Changing a nanobody against a glutaredoxin from Methanomicrobiaceae

Our target was a glutaredoxin from Methanomicrobiaceae, a member of a family of small redox proteins. The site lay around one of its cysteines and the neighboring loops and helices, and the binder was a nanobody of 124 residues.

The target sequence: MEFTHIEGDGHIAVTLFSLSTCGHCKRTKAFLEENGVAYDYIDVDLLDGDTLTEVYDLVKTYNPRGSFPTLVIGERKTVIVGDRLDEIASALELAV

The starting design: EVQLVESGGGLVQPGGSLRLSCAASGRISSNYTEGWYRQAPGKGRELVAGIYSSYGNTGYADSVKGRFTISRDNAKNTLYLQMNSLRPEDTAVYYCAFIQLLDGDHGVEMDIYWGQGTLVTVSS

A model of the two together, with the target as the first chain:
């Protein structure tokens, strides 16, 4: 599976599972970029058959509802479901 | 809720053809993706073919490329799998899957529905 990397302050690993047409996902991406956060993302709705199923199953290991955005932060795999920007800021220790 | 009704399975000789249908009914959003899966005896369920995104991109397992064709009739909300040049290793229960995207307050849920399965047996 191939993630897209966005440059920024990258001392904490940030992985975003998203849908390309989802407004909540776009808001999350914008928030990360506005705060200079490096992250990797994958737009699950753009994946083909086998890859779609594999990535969906992976998302459900973090978020059993299978919803997007799902954000996975750090080595401890802190999971934030939805465009909950205040929770994301706290997990990344950003000034909000 | 989405209900899926599969049909078209049966017994066929090697080299024969079958066309599977999966009729979708119920509460259907305009934002969905579809595919066919199969499960041979003693094996896990594997993807056979899928239609992804609004552009209608298709994908196939290597074992069926050139022999199977997935298509969709949007007016009937029906997914098809045309299976040609059938082989004994194609024997399996075939399932359709329907993937629906549902908007929520803080995100989008992806729901996946499965049909009941239709048996395809390829034997002389």
């Amino acid at each position: 599976m191939e993630f897209t990397h966005i440059e920024g302050d990258g001392h904490i690993a940030v992985t975003l599972f998203s849908l390309s047409t989802c407004g909540h996902c776009k808001r999350t991406k914008a928030f990360l970029e506005e705060n200079g956060v490096a992250y990797d993302y994958i737009d699950v709705d753009l994946l083909d058959g086998d890859t779609l199923t594999e990535v969906y199953d992976l998302v459900k290991t973090y978020n059993p509802r299978g919803s997007f955005p799902t954000l996975v932060i750090g080595e401890r795999k802190t999971v934030i479901v939805g465009d909950r920007l205040d929770e994301i800021a706290s997990a990344l220790e950003l000034a909000v | 809720e989405v209900q899926l009704v599969e049909s078209g399975g049966g017994l066929v000789q090697p080299g024969g053809s079958l066309r599977l249908s999966c009729a979708a009914s119920g509460r259907i959003s305009s934002n969905y993706t579809e595919g066919w899966y199969r499960q041979a005896p003693g094996k896990g369920r594997e993807l056979v073919a899928g239609i992804y995104s609004s552009y209608g991109n298709t994908g196939y397992a290597d074992s069926v490329k050139g022999r199977f064709t997935i298509s969709r009739d949007n007016a009937k909300n029906t997914l098809y799998l045309q299976m040609n040049s059938l082989r004994p290793e194609d024997t399996a229960v075939y399932y359709c899957a329907f993937i629906q995207l549902l908007d929520g307050d803080h995100g989008v849920e992806m729901d996946i529905y499965w049909g009941q399965g239709t048996l395809v047996t390829v034997s002389s």

Nothing here was measured in an experiment: the structures and the effects on binding were all computational predictions. Residues were numbered sequentially along each chain, with no antibody numbering scheme.

In the starting model, the nanobody met the site with its CDR3 loop. Binder Leu101 lay against target Leu19, and binder Val108 against Leu19 and Cys22. Binder Met110 covered target Tyr56 and Phe68, with Ile112 also on Tyr56, while binder Glu109 formed a salt bridge with target Arg65. The backbones of binder His106, Val108 and Met110 were hydrogen-bonded to those of target Asp83, Phe68 and Gly66, respectively. In each round, a script changed the running best, and the variant was compared with it.

Round 1. I112L was predicted to have essentially no effect on binding. Binder Ile112 had rested on target Tyr56, and leucine did the same. The two side chains have the same size and nonpolar character, so the aromatic ring probably had little reason to prefer either. The starting design remained the running best.

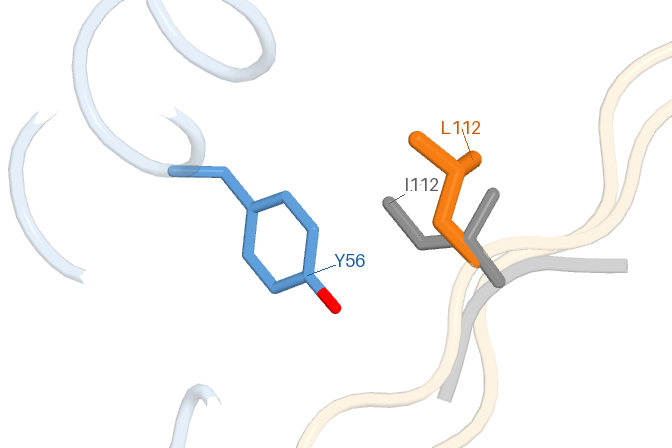
I112L beside target Tyr56, with the old side chain in gray, the new one in orange and the target's residues in blue. The close-ups each come from a single predicted structure, whose polar contacts are dashed; a bond that most other predictions lack is treated as absent in the text.

Round 2. Once the I112R variant was considered, binding was expected to fall far below that of the running best. Isoleucine had offered target Tyr56 a compact hydrocarbon surface, whereas the arginine could not be placed with confidence. A long, charged side chain was plausibly a poor fit for this nonpolar contact, though the uncertain model could not show how. Ile112 stayed.

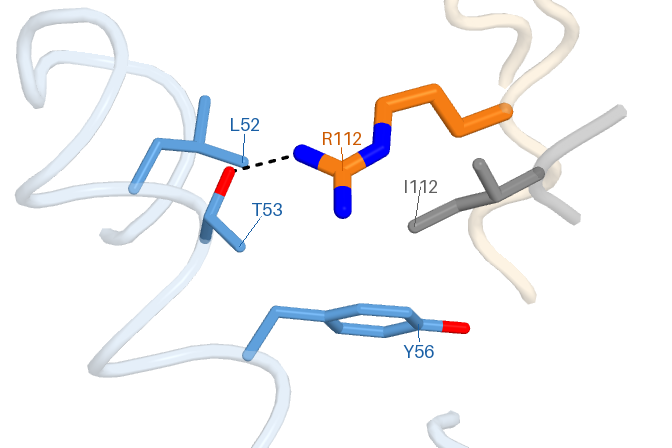
I112R with target Leu52, Thr53 and Tyr56.

Round 3. Engineered into the running best, the H106V mutation was predicted to loosen binding. Besides its backbone pairing, binder His106 had made a further hydrogen bond to target Asp83 and had leaned on Arg84. The model gave no reliable position for valine. Valine branches right beside the backbone and might have disturbed the local fit, but that was only a guess. The change was dropped.

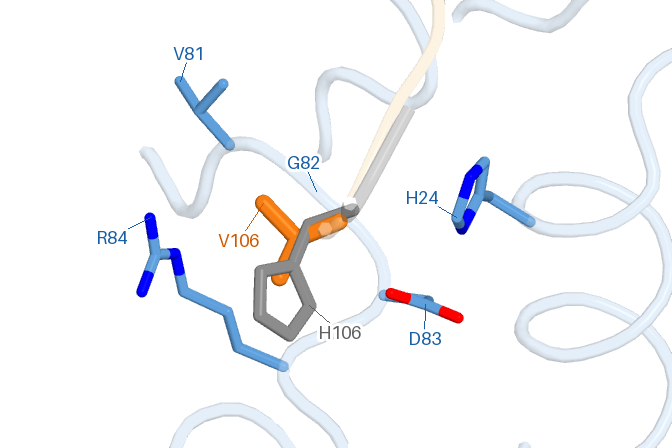
H106V with target His24, Gly82, Asp83 and Arg84.

Round 4. H106Y and I112W together were predicted to weaken binding. The old residues had engaged target Asp83 and Arg84 at one end of the site and Tyr56 at the other, and the placement of both new rings was uncertain. Extra bulk could have crowded either spot, and we could not tell which. Neither change was kept.

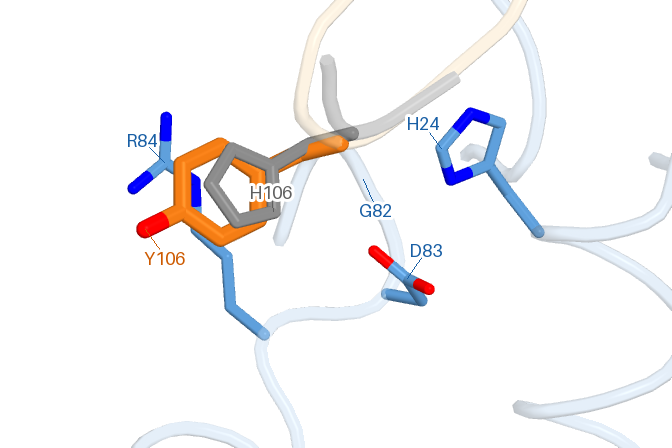
H106Y with target His24, Gly82, Asp83 and Arg84.

Round 5. With the G104H variant, binding was expected to stay about level with the running best. Binder Gly104 had made a backbone hydrogen bond to target His24. Histidine retained it, and also lay against target Arg65 and hydrogen-bonded to it. Elsewhere, binder Asp103 bonded to His24, Met110 reached Leu19 and Ile112 reached Leu52. These additions brought no clear advantage, perhaps in part because polar groups give up bonds to water to make new ones. Glycine stayed.

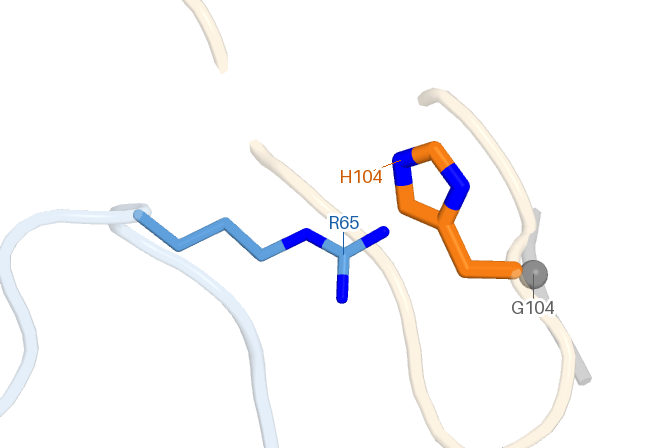
G104H beside target Arg65.

Round 6. Introduced into the running best, L101F was predicted to tighten binding. Leucine and phenylalanine both sat on target Leu19, but the broader ring probably covered that nonpolar side chain more fully. The binder's framework Arg45 also gained a backbone-to-backbone hydrogen bond with target Asp50, and binder Ile112 met Leu52, suggesting that the nanobody had settled a little differently. The Phe101 design became the running best.

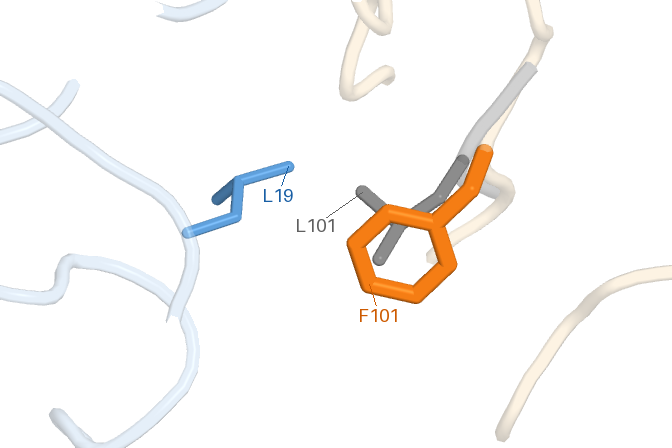
L101F beside target Leu19.

Round 7. G104L was predicted to improve binding. The backbone hydrogen bond from binder Gly104 to target His24 disappeared, and the leucine lay along target Arg65. Binder Glu109 also gained packing and salt-bridge contact with that arginine. Arginine has a hydrocarbon stem beneath its charged tip, and leucine may have shielded it at less cost than the polar histidine of round 5. Leu104 was carried forward alongside Phe101.

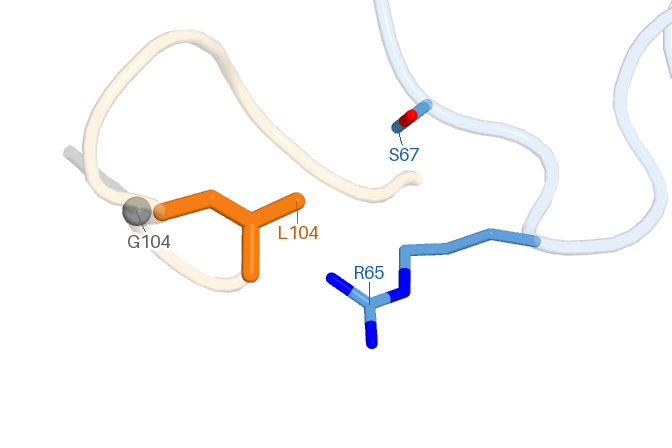
G104L with target Arg65 and Ser67.

Round 8. Once the F101V variant was considered, binding was expected to drop sharply relative to the running best. Phenylalanine had covered target Leu19, while valine made no lasting contact with the target. Binder Met110 picked up a contact with Leu19, apparently without making up the loss. Being nonpolar thus seemed insufficient here, since the side chain also had to reach. Phe101 stayed.

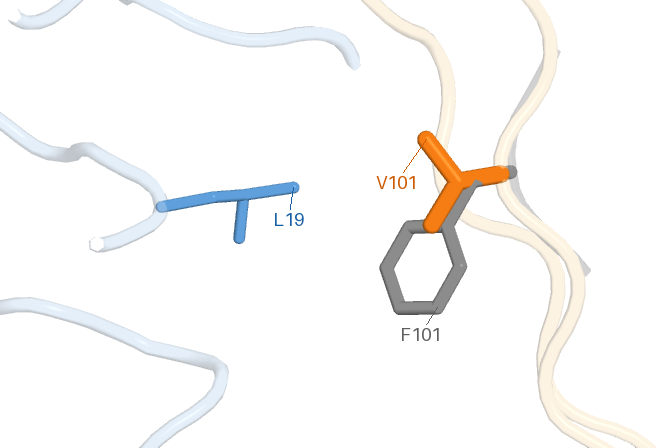
F101V beside target Leu19.

Round 9. Engineered into the running best, the E109Q mutation was predicted to leave binding about the same. Binder Glu109 had both lain against target Arg65 and paired with its charge. Glutamine, nearly identical in shape but neutral, kept the packing and lost the salt bridge. The charge therefore appeared to contribute little, as often happens where water competes for an ion pair. With no clear gain, Glu109 was retained.

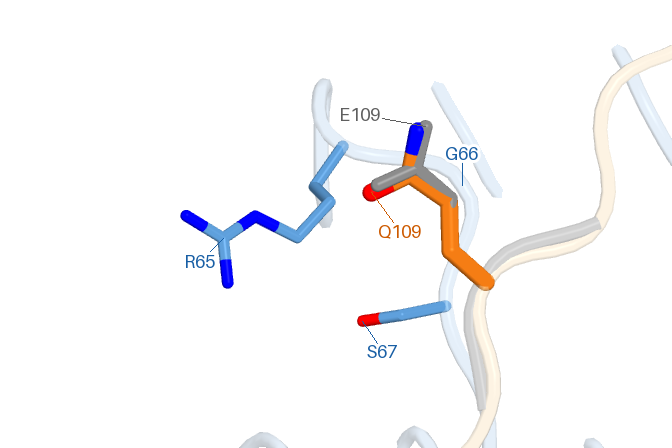
E109Q with target Arg65, Gly66 and Ser67.

Round 10. V108I and I112L together were predicted to make little difference to binding. Like valine, binder Ile108 touched target Leu19 and Cys22 and kept the backbone bond to Phe68. Leu112 held on to target Tyr56 but not Leu52, while binder Met110 gained a contact with Val44. These conservative swaps seemed to rearrange the nonpolar packing without improving it, and neither was adopted.

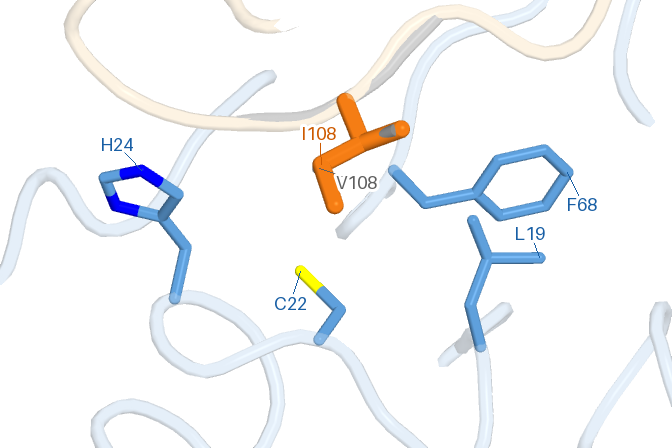
V108I with target Leu19, Cys22, His24 and Phe68.

Round 11. For the H106G variant, binding was expected to remain roughly level with the running best. Removing the binder's histidine side chain removed its packing on target Gly82 and Arg84 and its extra hydrogen bond to Asp83, but the backbone pairing with Asp83 survived. That pairing was probably the more important part. It also suggested that valine in round 3 had introduced a problem of its own, beyond the loss of the ring. His106 stayed.

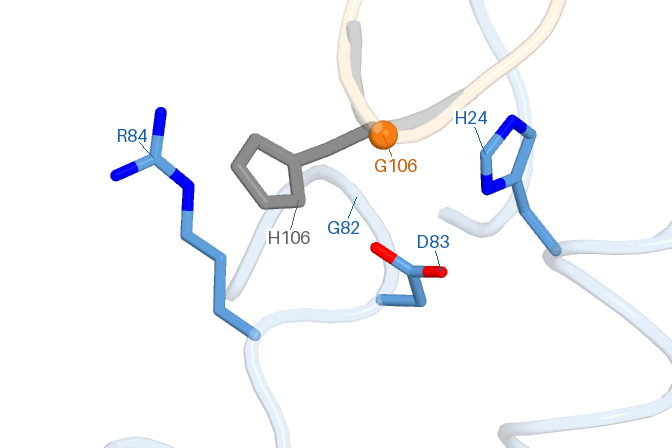
H106G with target His24, Gly82, Asp83 and Arg84.

Round 12. Built into the running best, E109D was predicted to loosen binding. Aspartate kept both the packing and the salt bridge with target Arg65, and binder Leu104 even gained a backbone hydrogen bond to His24, so the contacts alone did not explain the loss. Since glutamine had been tolerated, length may have mattered more than charge, with the shorter side chain straining to reach its partner. The change was discarded.

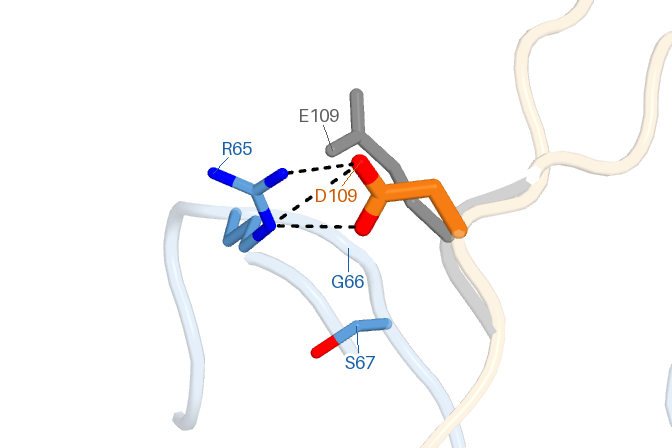
E109D with target Arg65, Gly66 and Ser67.

Round 13. H106G combined with I112L was predicted to have no appreciable effect on binding. Binder Gly106 again kept only the backbone pairing with target Asp83. Leu112 lay on target Leu52 and Tyr56, as isoleucine had, and binder Met110 reached Val44. Two changes that had each been tolerated alone were also tolerated together, and the running best stood.

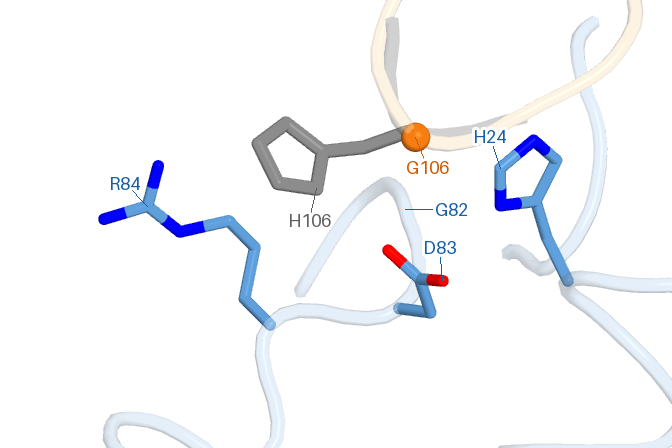
H106G with target His24, Gly82, Asp83 and Arg84.

Round 14. Once the variant with F101I and D111Q was considered, binding was expected to decrease greatly. Binder Ile101 only grazed target Leu19, where phenylalanine had made solid contact, and binder Met110 again came to touch that leucine. Position 111 merely brushed target Tyr56, whether aspartate or glutamine. The resemblance to round 8 pointed toward lost coverage of Leu19, although a contribution from D111Q could not be excluded. Both changes were dropped.

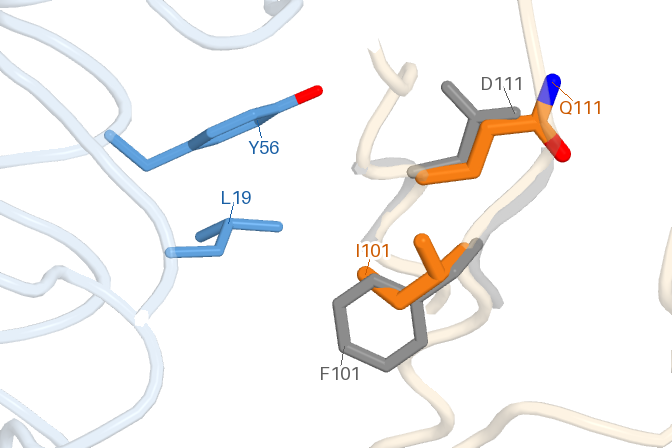
F101I and D111Q with target Leu19 and Tyr56.

Round 15. Engineered into the running best, S29Y and I112L were together predicted to tighten binding. Binder position 29, in CDR1, had no stable contact with the target as either serine or tyrosine. Leu112 kept isoleucine's contacts with target Leu52 and Tyr56, and the binder's framework Trp114 gained a hydrogen bond to target Thr53. That bond may have helped, but the contacts did not reveal which change brought it about. I112L had shown no benefit earlier and S29Y was not tested alone, so the credit went to the pair, and both entered the running best.

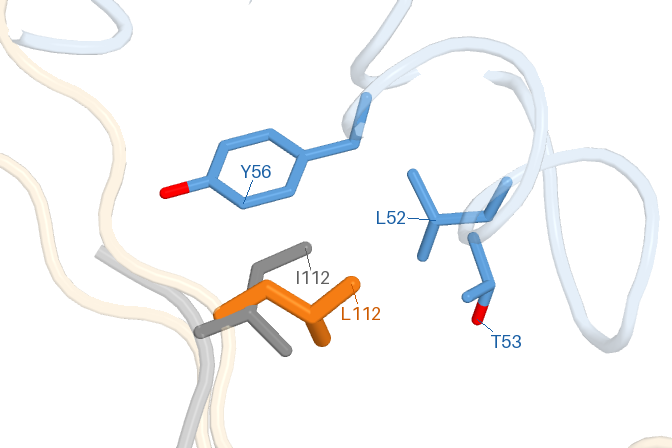
I112L with target Leu52, Thr53 and Tyr56.

Round 16. I99R and E109W together were predicted to weaken binding. Binder Ile99 had hardly reached target Leu52, whereas arginine lay against it and hydrogen-bonded to the backbone of target Asp45. Binder Trp109 traded glutamate's packing and salt bridge with Arg65 for a hydrogen bond to that residue's backbone, and binder Asp111 bonded to Tyr56. The new bonds may not have repaid the cost of fitting two large side chains, but the effects could not be separated. Neither was kept.

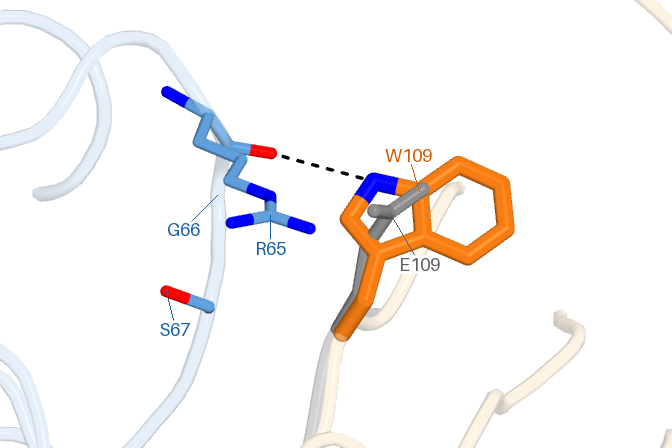
E109W with target Arg65, Gly66 and Ser67.

Round 17. With the E109Y variant, binding was expected to decrease relative to the running best. Tyrosine still lay against target Arg65, without the salt bridge. Glutamine had lost that same bridge with no clear penalty, so the rigid, bulky ring was the likelier cause. Binder position 109 seemed to suit a flexible side chain of glutamate's length, and Glu109 stayed.

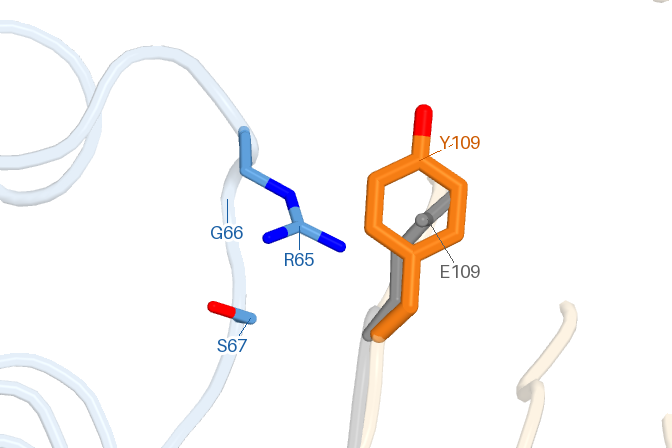
E109Y with target Arg65, Gly66 and Ser67.

Round 18. Introduced into the running best, T33M and H106G were together predicted to loosen binding. Binder position 33, in CDR1, made no persistent target contact before or after, and Gly106 once more retained just its backbone pairing with target Asp83. Because H106G had been tolerated in earlier designs, suspicion fell on the methionine, perhaps acting through the nanobody's own structure. The contacts did not settle the matter, and both changes were set aside.

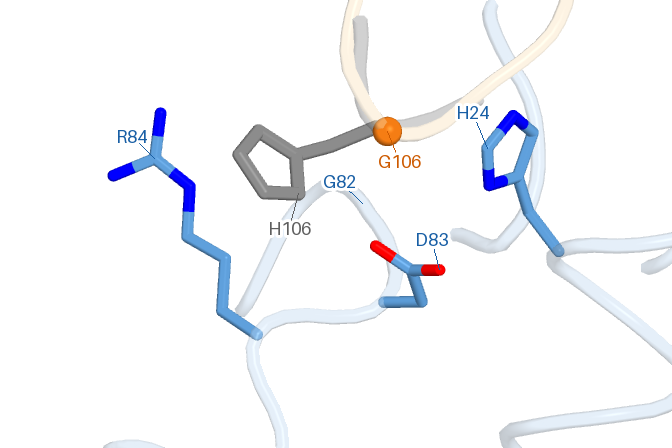
H106G with target His24, Gly82, Asp83 and Arg84.

Round 19. D105G and L112A together were predicted to weaken binding severely. Binder position 105 only skimmed target His24, before and after. Ala112 lost target Leu52 and scarcely met Tyr56, both of which leucine had covered. Binder His106 also lost its contact with Gly82, while Asp103 gained a hydrogen bond to His24. The missing nonpolar packing was the most evident explanation, though the glycine might also have made the loop more flexible. Neither change was adopted.

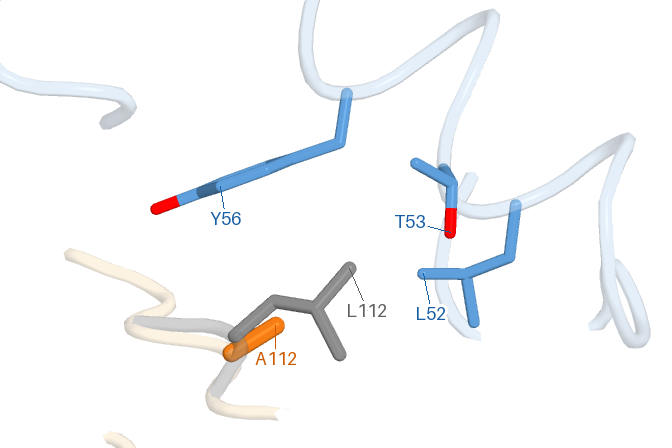
L112A with target Leu52, Thr53 and Tyr56.

The best design overall was the one from round 15, carrying S29Y, L101F, G104L and I112L. It was predicted to bind far better than the starting design, with moderate confidence in the modelled interface.

Its sequence: EVQLVESGGGLVQPGGSLRLSCAASGRIYSNYTEGWYRQAPGKGRELVAGIYSSYGNTGYADSVKGRFTISRDNAKNTLYLQMNSLRPEDTAVYYCAFIQFLDLDHGVEMDLYWGQGTLVTVSS

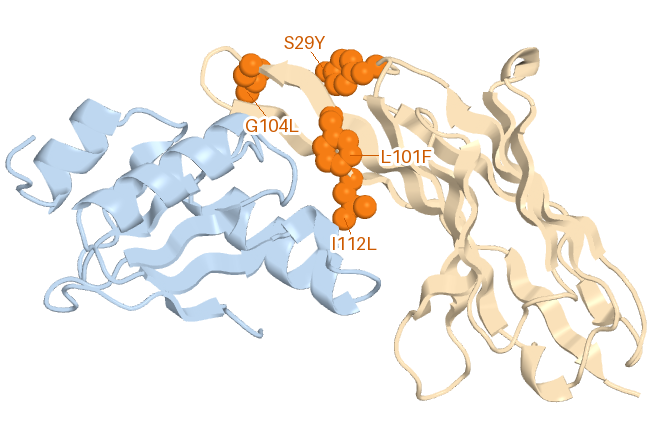
The whole final complex, with the target in pale blue, the binder in pale orange and the side chains that differ from the start as orange spheres.

So what did this target want from a binder? The predictions favored a CDR3 that paired its backbone with the target's at binder positions 106, 108 and 110, and covered the nonpolar surface nearby. Phenylalanine was preferred at 101, over target Leu19, and leucine at 104, along target Arg65. Leucine or isoleucine suited 112, against target Leu52 and Tyr56, and valine or isoleucine appeared acceptable at 108, by Leu19 and Cys22. Glutamate or glutamine served at 109, and histidine or glycine at 106. Binder Met110 covered target Tyr56 and Phe68, while framework Tyr37, Arg45 and Trp114 met the stretch from target Asp48 to Thr53, though none of these binder residues was varied. Tyr29 came with a predicted gain but had no evident role at the interface.

The predictions argued against valine at binder positions 101 and 106, aspartate or tyrosine at 109, and arginine at 112. Isoleucine at 101, tyrosine at 106, tryptophan at 109, and tryptophan or alanine at 112 also looked unfavorable, but were seen only alongside other changes. Above all, the predictions favored side chains of the right reach and shape over simply adding hydrogen bonds or preserving a charge.